The starting design is a 64-residue minibinder that lays two helices, and the loop between them, against a thioredoxin peroxidase from leotiomyceta.

Target sequence: MSEATLTACGIPITYNASTEWANKKVVIFSLPGAFTPTCSASHLPGYIAKLPALREKGVDVVATIAYNDPFVMSAWGKANGIHNEDILFLSDSDLAFSKLFGWTAGERTGRYALIIDNGKIVYAEKEPGREVTVSGAEAVLSKL

Starting design: SLRERARLYDVMGEMIIEFRERNGIMLTEDQVDELIEIARQETSVDSLRRRMRRRLARYLAENQ

The two are predicted to dock like this:
């Protein structure tokens, strides 16, 4: 897998998915933008509500990504009550990560979800429309 | 400073959530982009709050 980096505000950390998460069970959900309607009303809240169930299934890392810069992503996490690493709020502002899958939406990240189990992608689905279905927490849980 | 920059975005986020809850209105992608740009340009919390309030009031009027 090609290297792509994601960034987080607060601690200047660059996440290379192939190295940082090689020994972990990871759920990533991508969405078109922080603070936007569907992302704020449906996609993120679904993962927040299901976080205990994801942990029970052995998920080590839950991360959301969007095209916004790291400061905006951090502020969005805090605004949703996430002040720790329960969910990582990561920036794909150069779209390098999303382009590995061809899953961009114009100049924004697309809406999709991944399960990466010890470096192996075991689930990868992009939304065909605008609604949260295959990229939602319930869909991901059904595959764990 | 980076800490002051981060605080401005945090204030922006708080105001967005409060606006949605108070008015039952979801902001559009374009409106979100405008608010993010205000936070990027500002250097003080007081000025940010003033500009945010003015802009959010305009959004309410536009949704009439």
């Amino acid at each position: 897998m090609s290297e792509a980096t994601l960034t987080a505000c607060g601690i200047p950390i660059t996440y290379n998915a192939s190295t940082e998460w090689a020994n972990k069970k990871v759920v990533i959900f991508s969405l078109p933008g922080a603070f936007t309607p569907t992302c704020s009303a449906s996609h993120l809240p679904g993962y927040i509500a299901k976080l205990p169930a994801l942990r029970e299934k052995g998920v080590d890392v839950v991360a959301t990504i969007a095209y916004n810069d790291p400061f905006v992503m951090s502020a969005w996490g805090k605004a949703n009550g996430i002040h720790n690493e329960d969910i990582l709020f990561l920036s794909d502002s150069d779209l390098a990560f999303s382009k590995l899958f061809g899953w961009t939406a114009g100049e924004r990240t697309g809406r999709y979800a991944l399960i990466i189990d010890n470096g192996k992608i075991v689930y990868a689905e992009k939304e065909p429309g605008r609604e949260v279905t295959v990229s939602g927490a319930e869909a991901v849980l059904s595959k764990l | 400073s980076l800490r002051e920059r981060a605080r401005l975005y945090d204030v922006m986020g708080e105001m967005i959530i409060e606006f949605r809850e108070r008015n039952g209105i979801m902001l559009t992608e374009d409106q979100v982009d405008e608010l993010i740009e205000i936070a990027r340009q500002e250097t003080s919390v007081d000025s940010l709050r003033r500009r945010m309030r003015r802009r959010l009031a305009r959004y309410l009027a536009e949704n009439q």

The binder's first helix runs past the target's Phe71, Val72 and Ala79, with its Asp10 forming a salt bridge to target Lys78. Both helices pack against the target's loop residue Phe35, and the second pairs Glu29 and Asp33 with target Arg108. All structures here, and all verdicts on binding, come from computation rather than measurement. Each round mutates the template, meaning the best design so far.

## Round 1: Position 13

What happens when G13D puts an aspartate in the first helix? Predicted binding is greatly reduced. Gly13 only grazes target Phe35 and Ala79, and the mutant cannot be placed reliably. A charged side chain probably finds neither room nor a partner in this nonpolar spot.

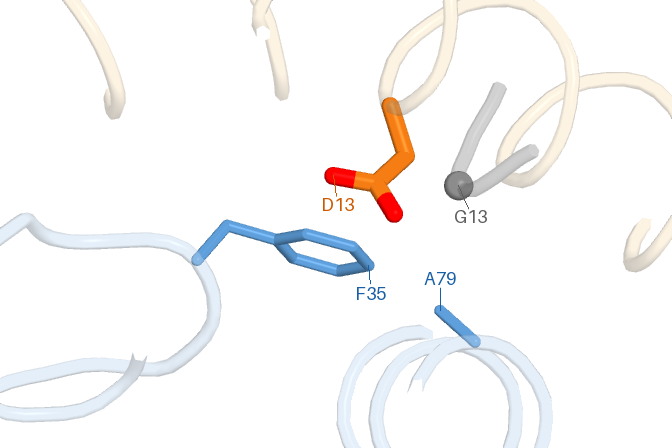
G13D beside target Phe35 and Ala79, with the old residue gray, the new one orange and the target's residues blue. The close-ups each come from a single predicted structure, whose polar contacts are dashed; the discussion ignores those that don't recur across predictions.

## Round 2: Both helices

How does L2S/I16V/V32M fare? The modelled interface deteriorates. Ser2 meets target Phe71 more closely than leucine does, and Val16 still touches target Phe35. Met32 also keeps Phe35 but loses valine's contact with target Thr36, a possible cost that cannot be separated from the other mutations.

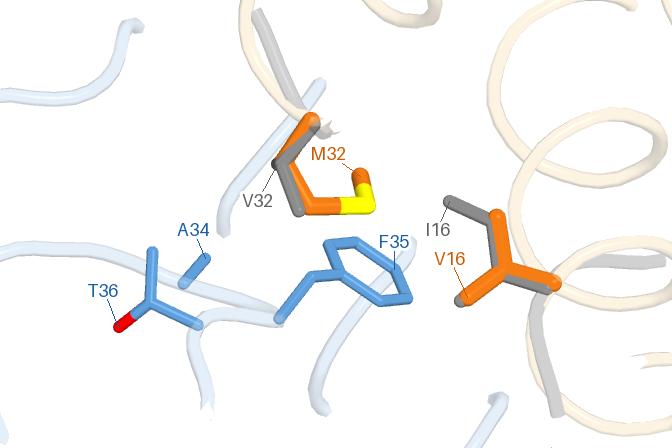
V32M and I16V with target Ala34, Phe35 and Thr36.

## Round 3: A charge reversal

What does R5E do near the start of the first helix? It is predicted to be helpful, and it joins the template. Arginine and glutamate both rest against target Phe71, so the contacts do not explain the gain. One possibility is that a negative charge suits the helix's amino-terminal end.

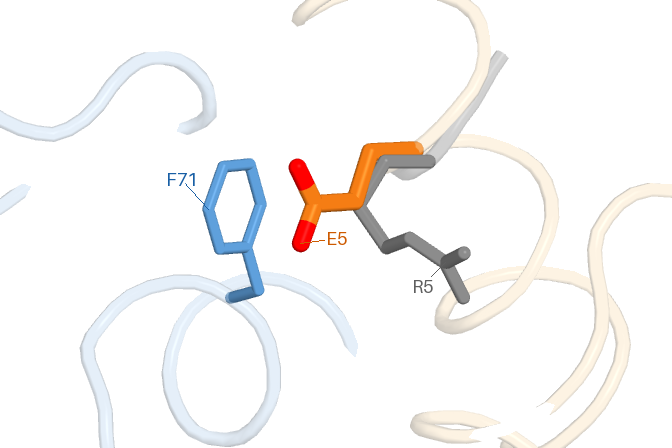
R5E beside target Phe71.

## Round 4: Along the first helix

What about G13F/I16N/R20L? The combination is predicted to be very harmful. In the template, Gly13 and Ile16 face target Phe35, while Arg20 now only brushes target Ser40. The mutant has no dependable placement. Bulk at 13 or a polar amide against the target's aromatic ring could each contribute.

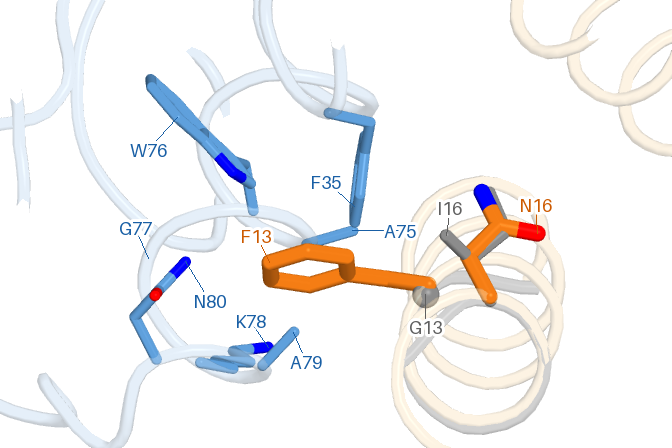
G13F and I16N laid onto the template's pose, near target Phe35, Trp76 and Ala79.

## Round 5: Position 10

How does D10S, trading an acid for a small hydroxyl side chain, turn out? The modelled interface deteriorates sharply. Asp10's salt bridge to target Lys78 disappears, and serine merely skims that lysine and target Ala75. Binder Leu2 gains packing against target Phe71, apparently too little to replace the charge pair.

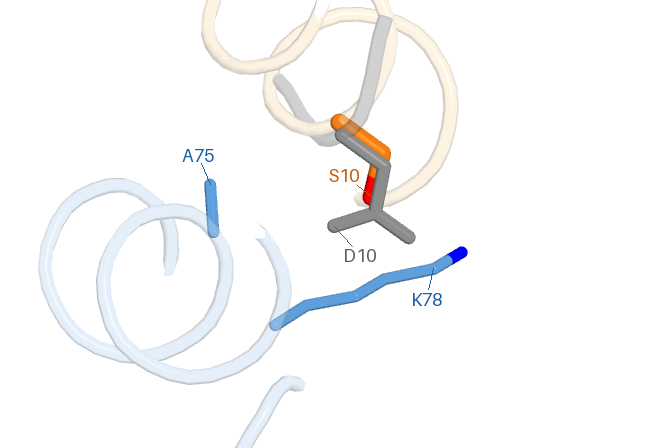
D10S with target Ala75 and Lys78.

## Round 6: Helices and loop

Where does E5V/M26K/R40Y lead? Predicted binding falls steeply. Val5 keeps the contact with target Phe71, and Tyr40 gives a previously unengaged position a hydrogen bond to target Asp69. In the binder's loop, however, Lys26 hardly reaches target Pro37, against which methionine packs. Losing that nonpolar contact may matter, as may losing Glu5.

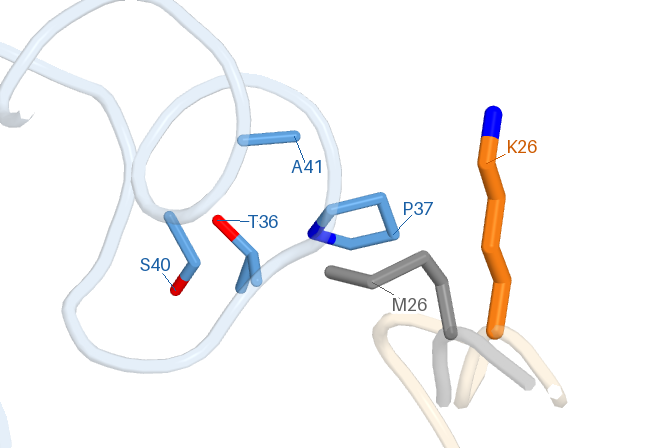
M26K near target Thr36, Pro37, Ser40 and Ala41.

## Round 7: An aromatic at 13

And G13F by itself? It is predicted to be severely harmful. Where glycine lies lightly against target Phe35 and Ala79, phenylalanine leaves no convincing bound arrangement. Since both a charged and a nonpolar replacement fare badly, lack of space is the likeliest reason.

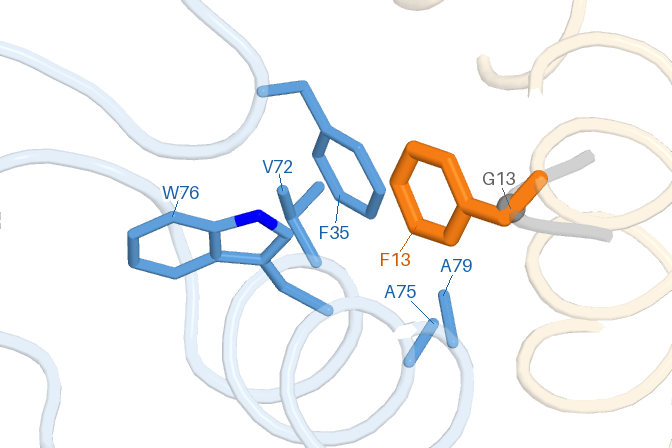
G13F among target Phe35, Val72, Ala75, Trp76 and Ala79.

## Round 8: Positions 5, 12 and 16

What follows from E5R/M12I/I16G? Predicted binding is much reduced. The template's Glu5 touches target Phe71, and its Met12 and Ile16 cover target Phe35, but the mutant settles into no reliable pose. It undoes round 3 and probably thins the cover over Phe35, while glycine may also loosen the helix.

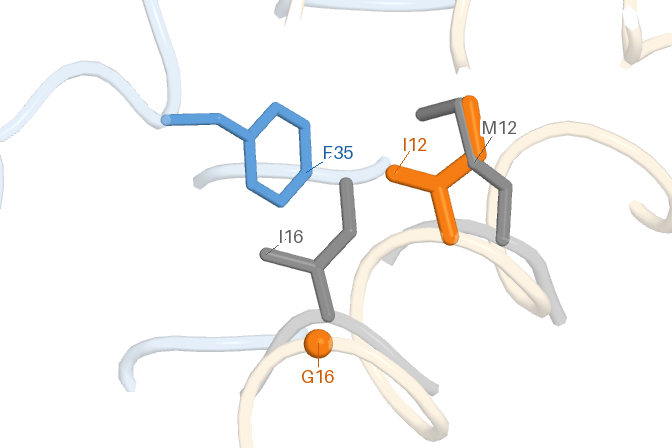
M12I and I16G beside target Phe35.

## Round 9: Position 12

Does M12L, one nonpolar side chain for another, make a difference? Yes, the modelled interface deteriorates. Met12 reaches from the first helix to target Phe35, whereas leucine makes no lasting contact. Methionine's longer, unbranched chain seems better able to span the gap.

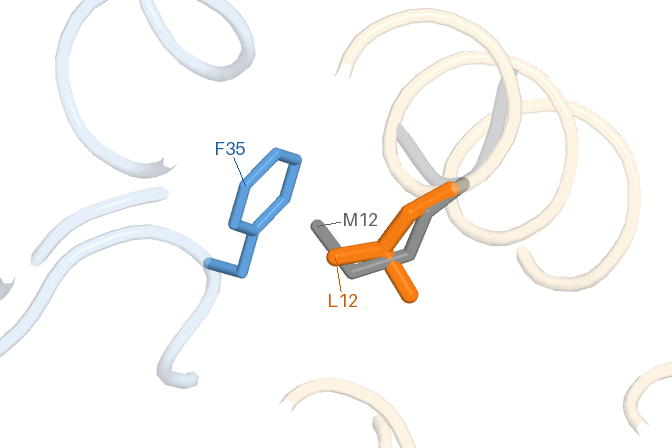
M12L beside target Phe35.

## Round 10: Position 17

What is the effect of shortening a side chain with I17V? It is predicted to be harmless, though no better, so the template keeps isoleucine. Packing against target Ala79 fades to a light touch, suggesting that this first-helix position tolerates a little slack.

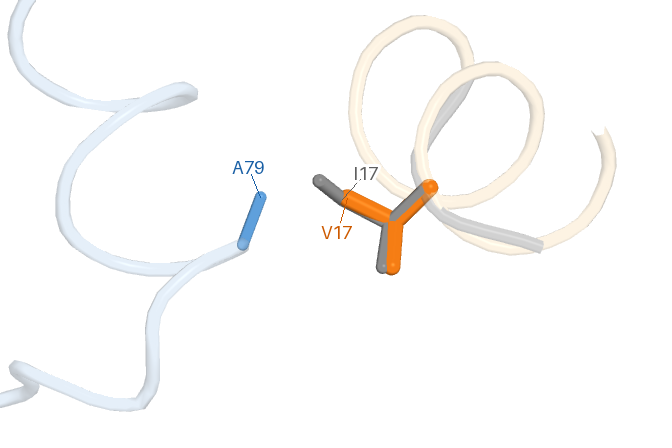
I17V beside target Ala79.

## Round 11: Position 43

What does T43S change? Predicted binding is essentially unchanged, and the template stays. Neither threonine nor serine in this binder loop holds a contact with the target, so the missing methyl group presumably matters little.

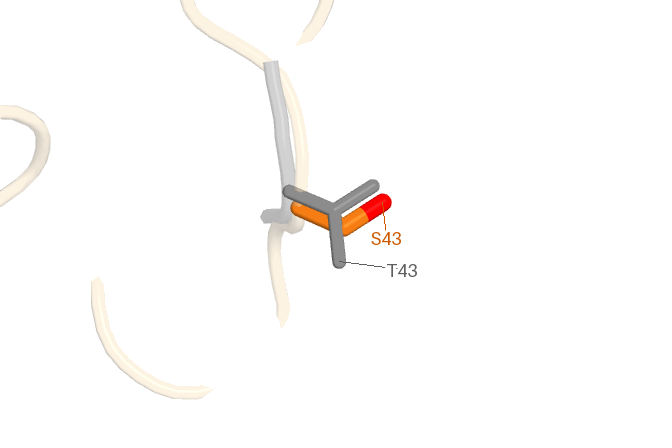
T43S, with no target residue near enough to draw.

## Round 12: An amide at 5

How does E5N compare with the template? Predicted binding is reduced. Asn5 still lies against target Phe71, and binder Leu2 joins it there, so the contacts offer no clear cause. Glutamate's charge or its greater preference for helices may be the difference.

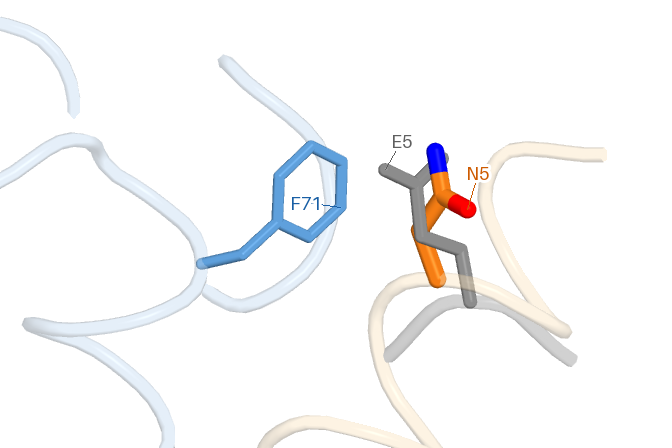
E5N beside target Phe71.

## Round 13: First helix and loop

What comes of Y9H/I17V/L27P? The modelled interface improves greatly, and all three mutations enter the template. His9 packs against target Phe71 and Val72 as tyrosine does, Val17 holds target Ala79, and Pro27, like leucine, just grazes target Pro37.

These similar contacts leave the gain unexplained. I17V alone makes little difference, which points toward the other mutations or the combination. A smaller ring might fit better, or proline might stiffen the loop, but neither is tested alone.

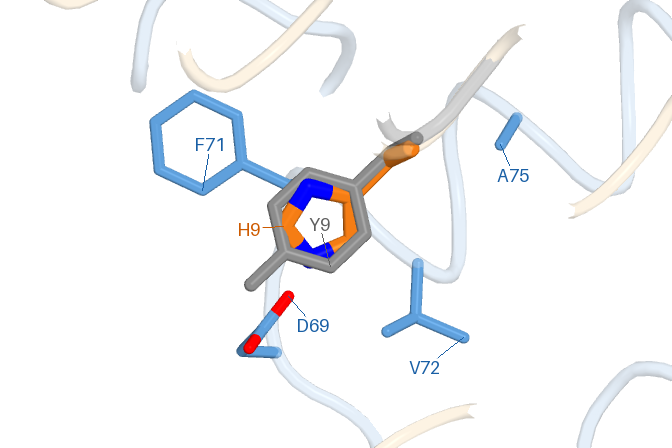
Y9H with target Asp69, Phe71, Val72 and Ala75.

## Round 14: Positions 5, 9 and 16

How does the new template respond to E5L/H9S/I16V? Predicted binding drops heavily. The replaced residues touch target Phe71, Val72 and Phe35, and the mutant yields no trustworthy pose. Removing the ring at binder position 9 is a plausible cause, although I16V and the loss of Glu5 also appear in earlier setbacks.

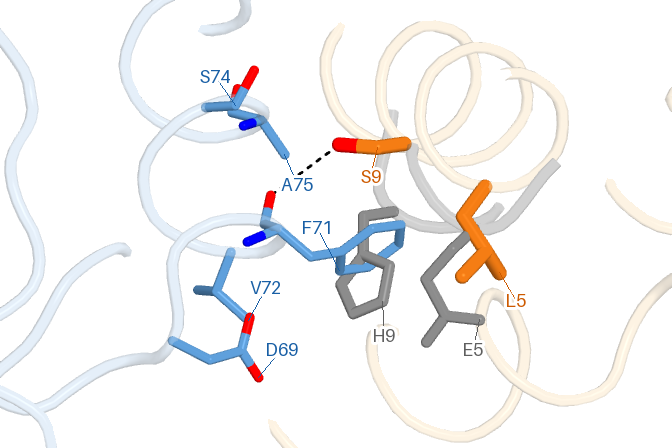
H9S and E5L near target Phe71, Val72 and Ala75.

## Round 15: Position 29

What if E29L puts a leucine in the second helix? The mutation is predicted to be very harmful. In this template, Glu29 packs against target Thr36 and forms a salt bridge with target Arg130. Leucine keeps Thr36 and touches target Arg108 but cannot pair with either arginine's charge, which probably explains the loss.

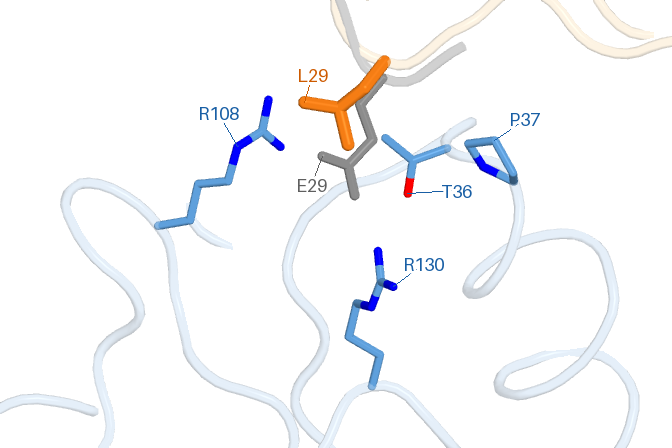
E29L with target Thr36, Pro37, Arg108 and Arg130.

## Round 16: Position 20

What does R20P do to the complex? The modelled interface deteriorates badly. Arg20 only brushes target Ser40 and Ala41, and proline makes no stable contact, yet the whole pose shifts. Binder His9 moves from target Val72 to Ser74 and Ala75, binder Met12 meets target Phe71 as Ala6 leaves it, and binder Asp10 loses its packing against target Lys78. Proline, lacking a backbone amide hydrogen, probably distorts the first helix.

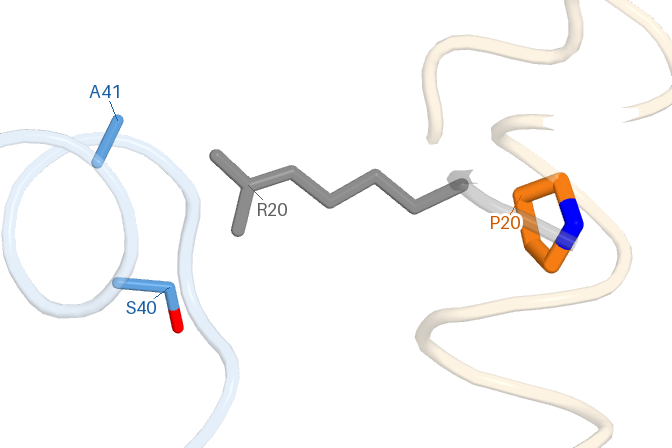
R20P near target Ser40 and Ala41.

## Round 17: Larger side chains

How does A6F/D10Y/V17L perform? Predicted binding is far lower. Phe6 adds target Gly10 and Ser74 to its Phe71 contact, while binder Leu17 and Met26 both gain target Phe35. Tyr10 hydrogen bonds to target Ser74 and lies along Ala75 and Lys78, but the salt bridge is gone. That loss echoes round 5, though the added bulk may contribute too.

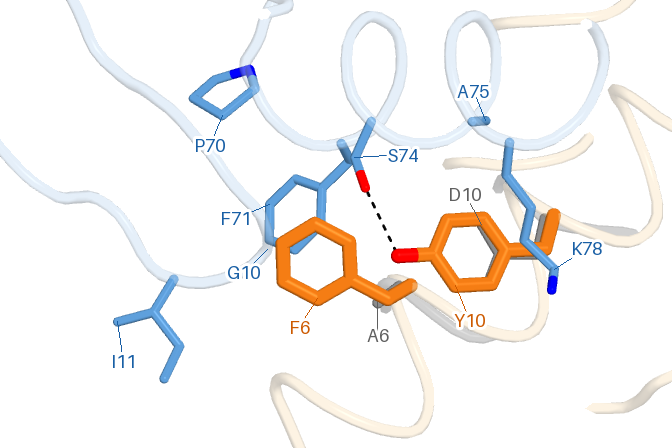
A6F and D10Y with target Gly10, Phe71, Ser74, Ala75 and Lys78.

## Round 18: Alanine at 29

And what of E29A? The modelled interface deteriorates greatly. Alanine retains the contact with target Thr36 but gives up the salt bridge to target Arg130. With small and large nonpolar replacements both costly, the negative charge appears to be what counts.

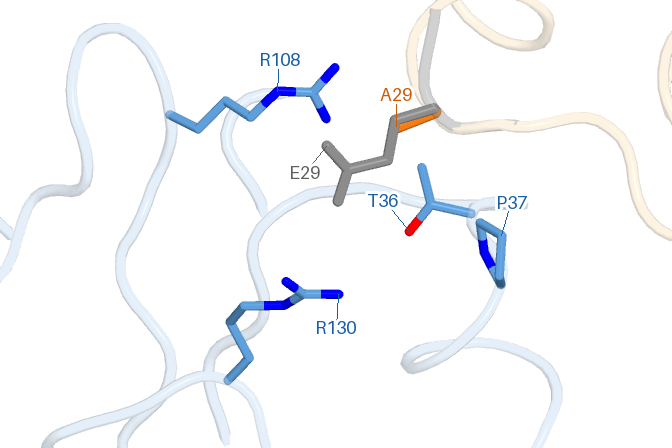
E29A with target Thr36, Pro37, Arg108 and Arg130.

## What the target favors

The best design is the template from round 13, carrying R5E/Y9H/I17V/L27P. Its interface is confidently modelled, and its predicted binding is much improved over the start.

Final design: SLREEARLHDVMGEMIVEFRERNGIMPTEDQVDELIEIARQETSVDSLRRRMRRRLARYLAENQ

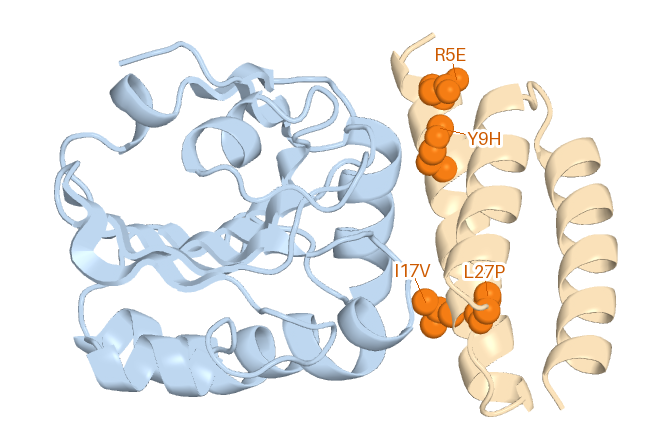
The final complex, with the target pale blue, the binder pale orange and the R5E/Y9H/I17V/L27P side chains as orange spheres.

The predictions favor nonpolar cover for target Phe35, supplied by binder Met12, Ile16 and Val32, with methionine preferred to leucine at 12. Target Phe71 and Val72 form another patch, met by binder Leu2, Glu5, Ala6, His9 and Ile36. Glutamate does better than arginine or asparagine at 5, while His9 and Pro27 are supported only as part of a combination. Binder Met26 covers target Pro37, and either isoleucine or valine at 17 suits target Ala79.

Around this packing, the predictions favor acids facing the target's basic residues: binder Asp10 for Lys78 and binder Glu29 for Arg130. Binder Asp33 likewise pairs with target Arg108, though it is never varied. The models argue against neutralizing positions 10 or 29, even in exchange for extra packing, against crowding the space at binder Gly13, and against proline at position 20 of the first helix.